Mutating an antibody Fv against a DUF1257 protein

The antibody covered a mostly helical surface, bordered by strands and loops, on its target, a DUF1257 domain-containing protein from Oscillatoriaceae.

Target sequence: MSHFSTLRTKITDAEILKTSLRDLGISVKSDADVRGYNGQRVRSDLVAVLEGEYDLGWSRNSDGTYDLIADLWGVAKKHNQTELINAINQKYAVNKTLNEVRRPGLQNANVKLVVQ

Starting Fv: VH: DVQLQESGPSLVKPSQTLSLTCSVTGDSIEYNFNSWIRKFPGNRLEYMGYVDFDGDTNYNPSLKSRISITRDTSKNQYYLDLNSVTTEDTATYYCANNLNDYWGQGTLVTVSA VL: DIVLTQSPATLSVTPGNSVSLSCRASQSVGNDLHWYQQKSHESPRLLIKAASELMSGIPSRFSGSGSGTDFTLSINSVETEDFGMYFCQQDLDPLVTFGGGTKLEIK

In silico complex, binder last:
């Protein structure tokens, strides 16, 4: 019996997700297995490697959004999964906004305005 | 700080449905396993089941024909319905997320004619 | 169902002495075994997570050991506030079960 759940997210940018995970001090792997109950594994596009025997994974849908894939019962054994998922989503939203402000064209325009 | 609080009747007649509410503050129930546990006279604990983050349920097989656990994330509440009660259902009922050590204070429900 | 058998059912102890409480599982639960204390008219309190991880705020006189099927909760130099019920619980899979409890009482 699989203990893996799939939860739709609004995440669309894997590089921003990776940055967000690293900002939270979470190890990241690409194209790797998500660890689950009793040695079960599910392949995903991105893996947050957590302390313990369980991970969080994300896989891209055809519409460009990412699904969260995890054995959340297992994750909850060592982590507050609600706090963890909320922290990841909040960091992602902040980093996505910051990334749009830091686009090279906007940065160059700001530098020119300051020169005078 | 997370707090859970049970509410509902303290007295229910046999054959009726026992309905309880768990109100949660200090955290969202959205990603939790939201569970009900009861303690019988004589100190025996029984895990009744949970409702999870996508609305799926897992019930103790001994109760599965009589139990319903549901949630309303907009109110940050989840609920227990136990149908067709008998005097053997007299217990203290706790709402809990036992994976995170959050328990309500418990509410004693007596089933008697 | 995974059955947890706690022994003894009642343990009488003089404060200052040390005790050990046993929990045995009907099949291996790995380290997914937890210990709770419940005093009269209070909710259960998690003492030990994952067989041996002492929870924050719990006195160091409590410790847990074991894995698989045999688990022990130890209380070194029992204090008067330690009297009450002790339950083990397993959460290896979603069908959570509790042991029958050990009552720790003053001798």
């Amino acid at each position: 019996m699989s203990h893996f759940s799939t939860l739709r997210t609004k995440i669309t940018d894997a590089e921003i997700l990776k940055t967000s995970l690293r900002d939270l001090g979470i190890s990241v792997k690409s194209d790797a297995d998500v660890r689950g109950y009793n040695g079960q594994r599910v392949r995903s596009d991105l893996v947050a490697v957590l302390e313990g025997e369980y991970d969080l994974g994300w896989s891209r849908n055809s519409d460009g959004t990412y699904d969260l894939i995890a054995d959340l019962w297992g994750v909850a054994k060592k982590h507050n999964q609600t706090e963890l998922i909320n922290a990841i989503n909040q960091k992602y939203a902040v980093n996505k906004t910051l990334n749009e402000v830091r686009r090279p064209g906007l940065q160059n325009a700001n530098v020119k305005l300051v020169v005078q | 700080d997370v707090q859970l609080q049970e509410s509902g009747p303290s007295l229910v007649k046999p054959s009726q449905t026992l309905s309880l509410t768990c109100s949660v503050t200090g955290d969202s129930i959205e990603y939790n396993f939201n569970s009900w546990i009861r303690k019988f006279p004589g100190n025996r604990l029984e895990y009744m089941g949970y409702v999870d983050f996508d609305g799926d349920t897992n019930y103790n097989p001994s109760l599965k024909s009589r139990i319903s656990i549901t949630r309303d994330t907009s109110k940050n509440q989840y609920y227990l319905d136990l149908n067709s009660v008998t005097t053997e259902d007299t217990a203290t009922y706790y709402c809990a997320n036992n994976l995170n050590d959050y328990w309500g204070q418990g509410t004693l429900v007596t089933v008697s004619a | 169902d995974i059955v947890l058998t706690q022994s003894p059912a009642t343990l009488s102890v003089t404060p200052g002495n040390s005790v050990s409480l046993s929990c045995r599982a009907s099949q291996s639960v790995g380290n997914d075994l937890h210990w709770y204390q419940q005093k009269s008219h209070e909710s259960p309190r998690l003492l030990i997570k994952a067989a041996s991880e002492l929870m924050s705020g719990i006195p160091s006189r409590f410790s847990g050991s074991g894995s698989g099927t045999d688990f022990t909760l130890s209380i070194n130099s029992v204090e008067t506030e330690d009297f009450g019920m002790y339950f083990c619980q397993q959460d290896l899979d979603p069908l959570v079960t509790f042991g029958g409890g050990t009552k720790l009482e003053i001798k």

All structures and outcomes here were computed, with no affinity measured. Numbering is sequential along each chain; antibody residues carry VH or VL, and unprefixed residues are the target's.

Initially, VH F33, VH Y50, VH L99, VL D91, VL P94 and VL V96 surrounded W73. VH Y31 lay against L7, T82 and I85, and VL D32 formed a salt bridge with K77. Each round was compared with the parent sequence, the best design up to then.

Round 1. The predicted annotation for VH S28H and VH N32R was affinity-neutral. In CDR-H1, the histidine gave up a glancing contact with T82, and the arginine traded a hydrogen bond to T82 for a brush with N80. The pose shifted, and new packing on A76 and Q81 may have compensated. The parent stayed.

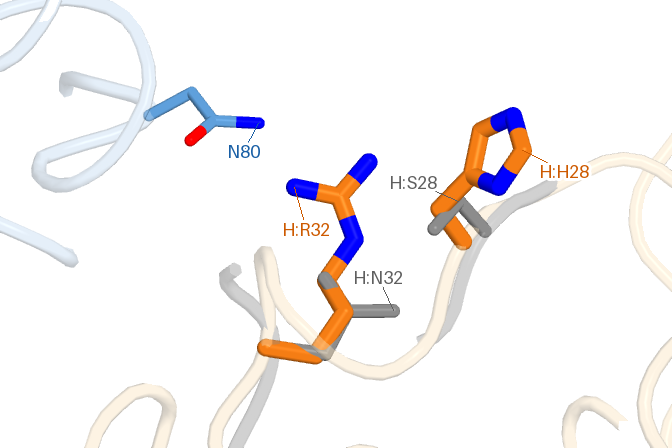
VH N32R and VH S28H near N80, with the old binder overlaid on the new pose (old side chains gray, new orange, target blue). These views use one predicted model apiece and draw its polar contacts as dashes; the discussion ignores those that don't recur across predictions.

Round 2. In the mutant with VH D54I, VH N100L and VL D91N, predicted binding was preserved. The CDR-H2 isoleucine reached L7, while the CDR-H3 leucine made no lasting contact. In CDR-L3, VL N91 kept a backbone hydrogen bond with W73 but lost that with K77, and VH L99 left W73 and A76. Gains and losses apparently balanced, and nothing was carried forward.

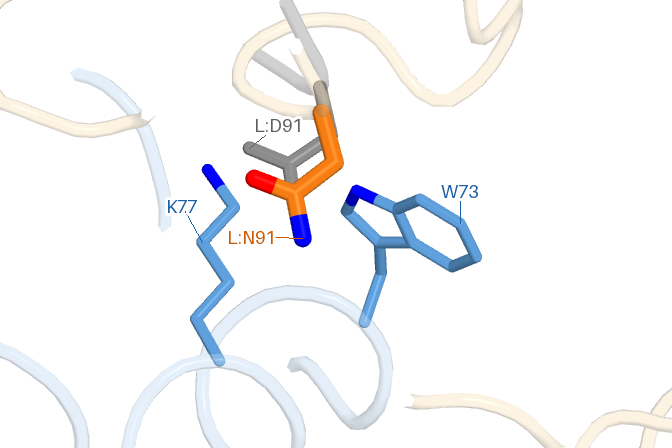
VL D91N beside W73 and K77.

Round 3. For the VH Y31H, VL K49V and VL D93R variant, predicted affinity declined, and no reliable pose emerged. VH Y31 had offered a broad ring for packing and a backbone hydrogen bond with Q81. Framework VL K49 had hydrogen-bonded to the K77 backbone, whereas VL D93 only grazed H3 and W73. No single cause could be assigned.

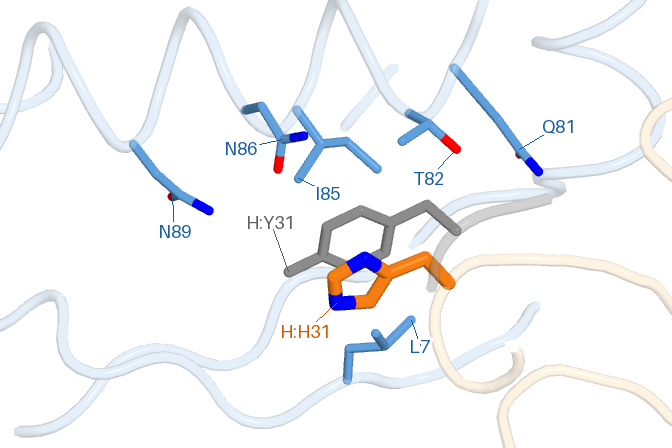
VH Y31H among L7, Q81, T82, I85, N86 and N89.

Round 4. With VH Y31H, VL D32Y and VL D91W, the modelled interaction was undermined, and the pose was again uncertain. Besides shrinking the VH ring, these mutations replaced two aspartates near K77 with bulky aromatics, removing the charge behind the CDR-L1 salt bridge.

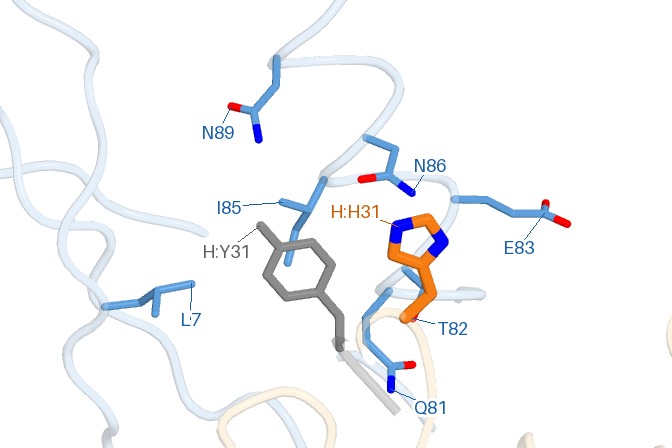
VH Y31H overlaid on the parent pose near L7, T82, I85 and N89.

Round 5. VH N100L, VL D32Y and VL D91S were annotated as affinity-reducing in the prediction, with no dependable pose. VH N100 had made no stable contact, so suspicion fell on the lost aspartates near K77. Since round 2 had tolerated neutral VL N91, the VL D32 salt bridge was plausibly the greater loss.

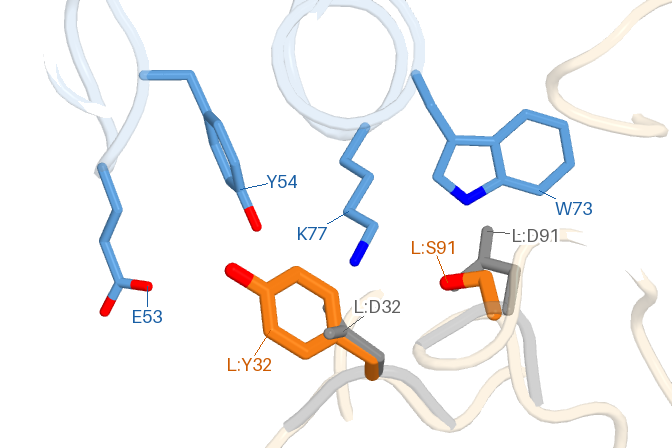
VL D32Y and VL D91S overlaid on the parent pose near W73 and K77.

Round 6. The mutant with VH F53V, VL P94L and VL V96I showed enhanced predicted binding and became the parent sequence. The smaller CDR-H2 valine kept L7 and L72 but released S5, which VH D54 now hydrogen-bonded; VH N100 also bonded to Q81. Both new CDR-L3 side chains packed against W73, as suits aliphatic groups beside an indole. Together these changes apparently outweighed lost backbone hydrogen bonds with W73 and K77.

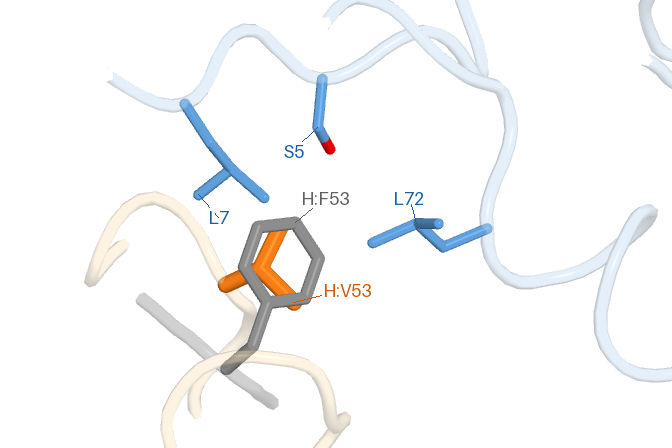
VH F53V beside S5, L7 and L72.

Round 7. For the VH V53F, VH D54I and VH N100L variant, computed affinity declined. Phenylalanine regained S5 and isoleucine reached L7, but the nonpolar replacements could not keep the hydrogen bonds of VH D54 to S5 and VH N100 to Q81. VL K49 also lost its hold on A76 and K77. The added packing seemingly did not repay these losses.

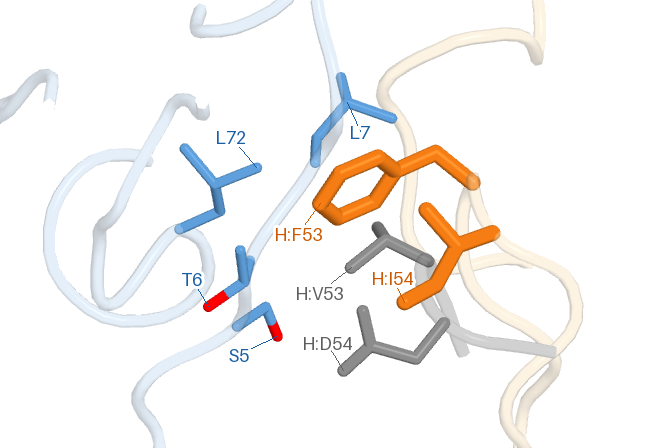
VH V53F and VH D54I facing S5, T6, L7 and L72.

Round 8. Due to VH Y31H and VH D54N, the predicted interaction was severely undermined, leaving no trustworthy pose. VH D54 had hydrogen-bonded to S5, something asparagine could in principle still do. VH Y31H had now accompanied three unresolved poses, suggesting that the smaller, more polar histidine covered L7 and I85 poorly, although it was never tested alone.

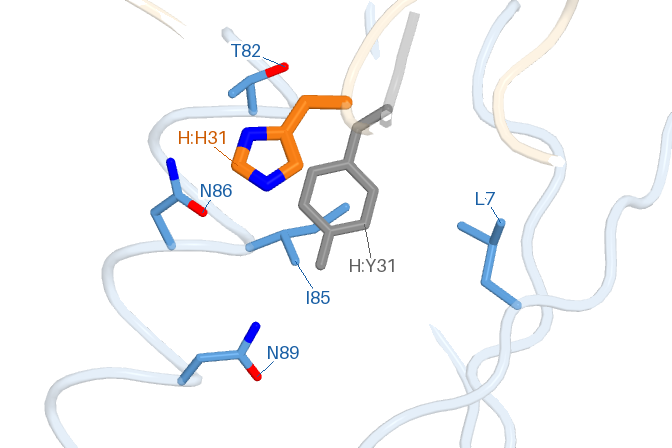
VH Y31H overlaid on the parent pose near L7, T82, I85, N86 and N89.

Round 9. The predicted annotation for VH D101T, VL D91N and VL L95N was strongly affinity-enhancing, and this variant became the parent sequence. VH position 101, in CDR-H3, stayed out of contact. VL N91 packed on W73 with a backbone hydrogen bond, and VL N95 newly grazed that residue. VL L92 regained its backbone bond with K77, VH L99 reached K77 and VL L94 reached M1, though VH N100 and VL K49 lost contacts. CDR-L3 may have settled better, but VL D91N had also appeared in neutral round 2 and could not take sole credit.

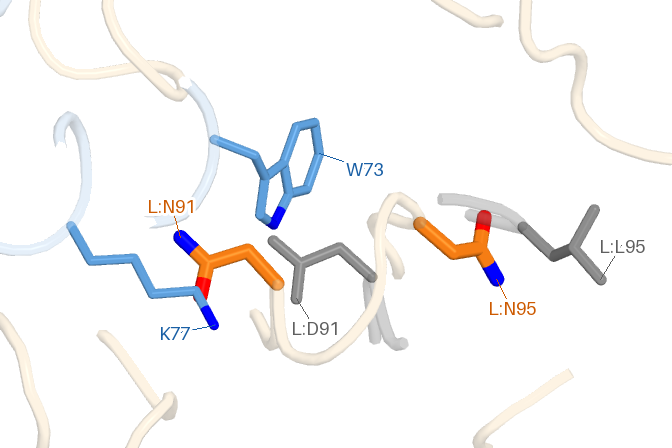
VL D91N and VL L95N beside W73 and K77.

Round 10. In the mutant with VH D54E, VH N98G and VL N91L, predicted binding was greatly diminished, and the pose was unreliable. The mutations lengthened the side chain bonded to S5, removed a CDR-H3 side chain resting on N80, and put a nonpolar group where asparagine had met W73. Any could have contributed.

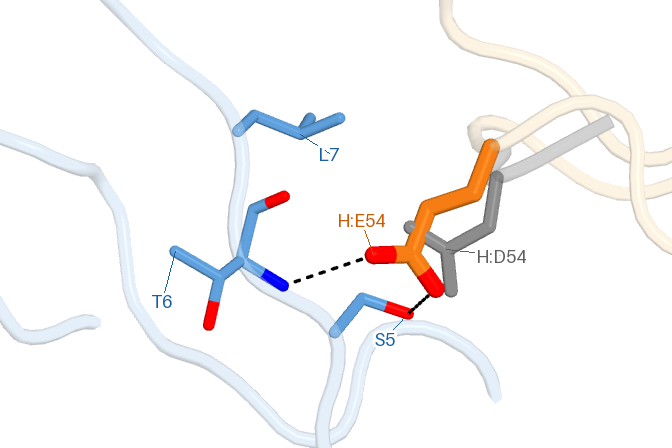
VH D54E near S5, T6 and L7.

Round 11. For the VH T101E, VL L92Y and VL L94E variant, predicted affinity declined sharply. The glutamates gained hydrogen bonds to N80 and H3, respectively, but VL E94 left W73, and VL Y92 lost the backbone bond with K77. New polar contacts seemed a poor exchange for the central ones.

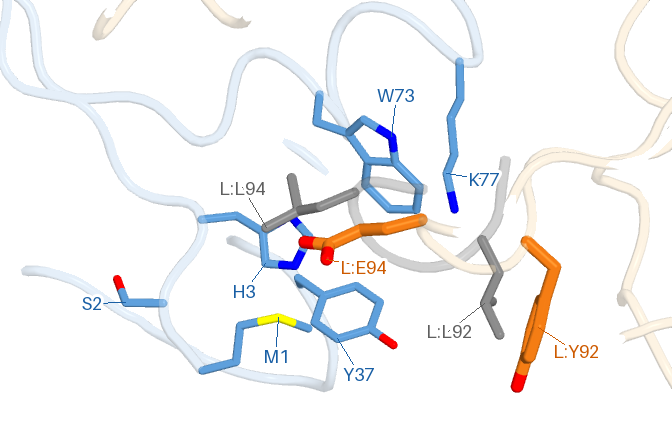
VL L94E and VL L92Y near M1, H3, Y37, W73 and K77.

Round 12. With VH F33D and VL E53D, the modelled interaction was heavily undermined, and no pose could be trusted. VL E53, in CDR-L2, had by then only skimmed K78, whereas VH F33 had packed on L72 and W73. Putting a charge against that hydrophobic pair was the likelier cause.

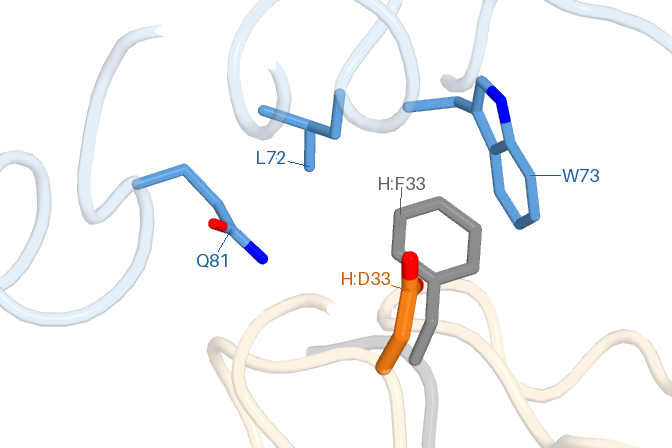
VH F33D overlaid on the parent pose near L72, W73 and Q81.

Round 13. VH D54N and VH N100L were annotated as affinity-enhancing in the prediction, and both entered the parent sequence. VH N54 exchanged the S5 hydrogen bond for light contact with S5, T6 and L7, while VH position 100 remained out of contact. The contacts did not explain the gain, and both mutations had appeared in lower-ranked combinations.

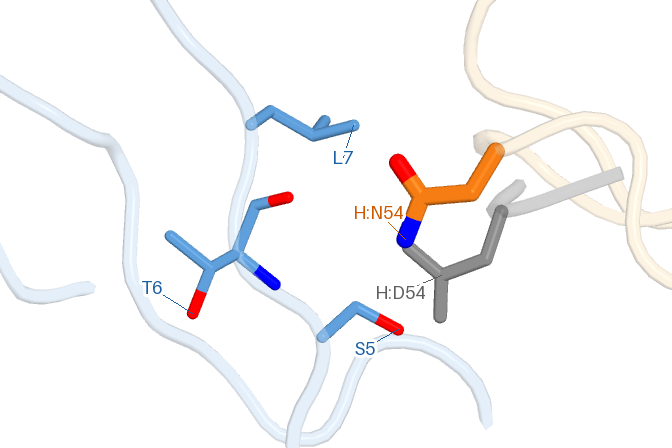
VH D54N beside S5, T6 and L7.

Round 14. The mutant with VH Y50E, VL D32E and VL L94F showed much diminished predicted binding. VL E32 kept the K77 salt bridge, but VH E50, in CDR-H2, scarcely reached W73, where tyrosine had packed. VL F94 lost M1, and VL N91 lost its backbone bond with W73. Weakened enclosure of the tryptophan was a plausible explanation.

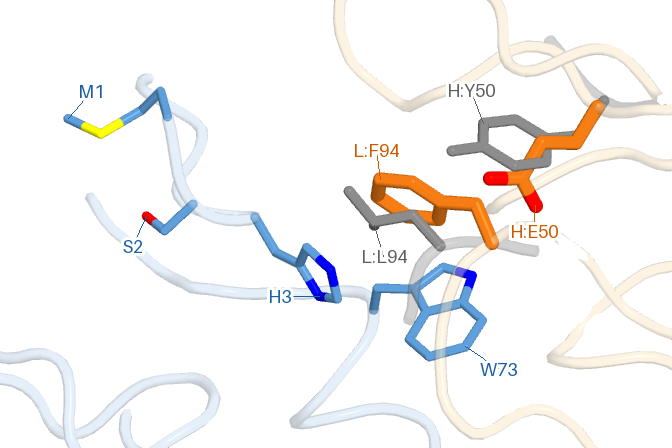
VL L94F and VH Y50E near M1, H3 and W73.

Round 15. For the VH V53I and VL E53I variant, computed affinity declined steeply. VH I53 still packed on L7 and L72, and VL position 53 had no stable contact before or after. Packing was lost between VL N91 and W73 and between VL D93 and Y37, but the mutated sites themselves explained little.

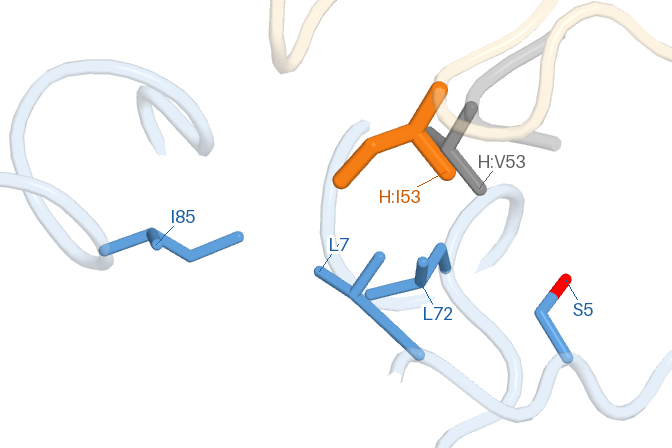
VH V53I among S5, L7, L72 and I85.

Round 16. Due to VH Y50W, VH V53H and VL L92R, the predicted interaction was strongly undermined. VH W50 retained W73, and VH H53 added S5 to L7 and L72. VL R92, however, lost leucine's packing on Y37 and backbone bond with K77, perhaps because a positive charge sat poorly beside lysine.

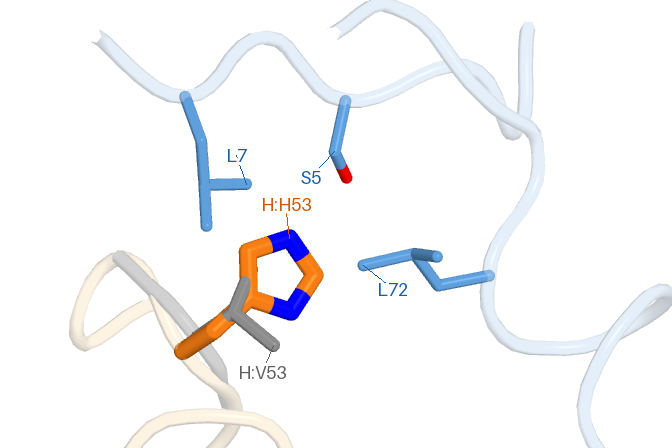
VH V53H beside S5, L7 and L72.

Round 17. The predicted annotation for VH N32I, VL L92I and VL L94V was strongly affinity-reducing. VH I32 could not keep asparagine's hydrogen bond to T82. VL I92 retained the K77 bond but left Y37, and the shorter VL V94 missed M1. Shape apparently mattered in CDR-L3, even among aliphatic side chains.

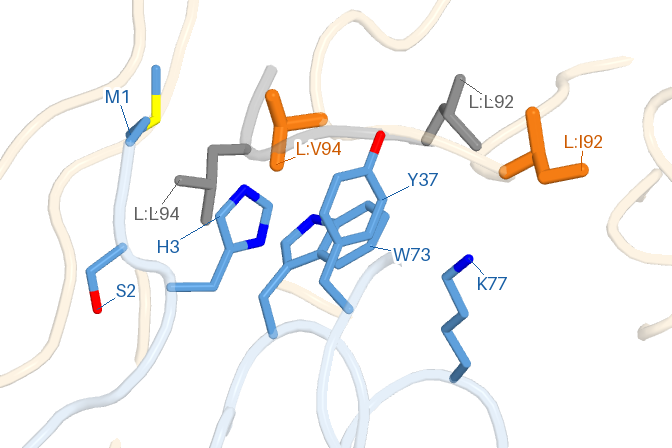
VL L94V and VL L92I near M1, H3, Y37, W73 and K77.

Round 18. In the mutant with VH N54S and VL L94K, predicted binding was diminished. Serine skimmed S5, T6 and L7 as asparagine had. Lysine kept W73 but lost M1 and H3, and neighbouring VL D93 released H3 and Y37, making the CDR-L3 mutation the likelier cause.

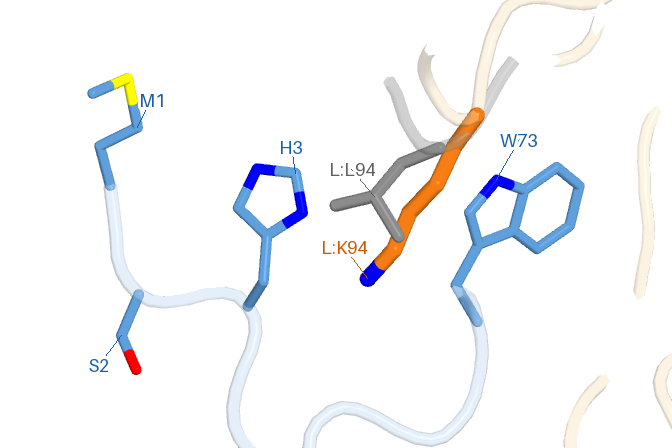
VL L94K near M1, S2, H3 and W73.

The best design came from round 13, with a confidently modelled interface and far better predicted binding than the start. It carried VH F53V, VH D54N, VH N100L, VH D101T, VL D91N, VL P94L, VL L95N and VL V96I.

Final Fv: VH: DVQLQESGPSLVKPSQTLSLTCSVTGDSIEYNFNSWIRKFPGNRLEYMGYVDVNGDTNYNPSLKSRISITRDTSKNQYYLDLNSVTTEDTATYYCANNLLTYWGQGTLVTVSA VL: DIVLTQSPATLSVTPGNSVSLSCRASQSVGNDLHWYQQKSHESPRLLIKAASELMSGIPSRFSGSGSGTDFTLSINSVETEDFGMYFCQQNLDLNITFGGGTKLEIK

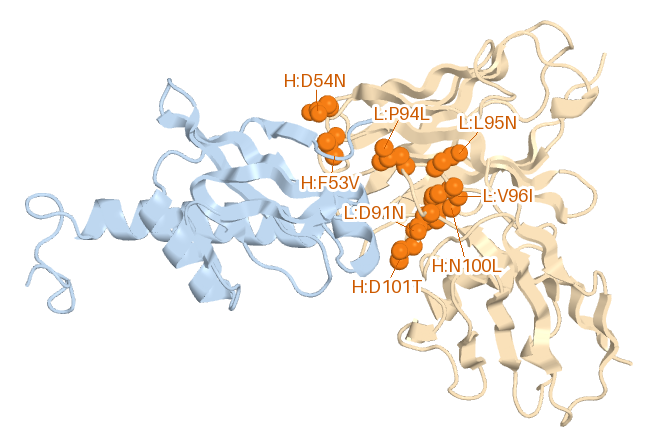
The final complex, with the target pale blue, the binder pale orange and mutated side chains as orange spheres.

Although mutations were never tested singly, the predictions favored enclosing W73 with aromatic VH F33 and VH Y50, aliphatic VH L99, VL L94 and VL I96, and neutral, polar VL N91. They favored tyrosine at VH 31 over L7, T82 and I85, a hydrogen bond from VH N32 to T82, compact valine at VH 53 against L7 and L72, and an acid at VL 32 for K77. Leucine suited VL 92, beside Y37, and VL 94, where it alone spanned M1, H3 and W73. The predictions argued against replacing those leucines, placing histidine at VH 31, removing the K77 salt bridge, or swapping the hydrophobic side chains around L72 and W73 for charged ones.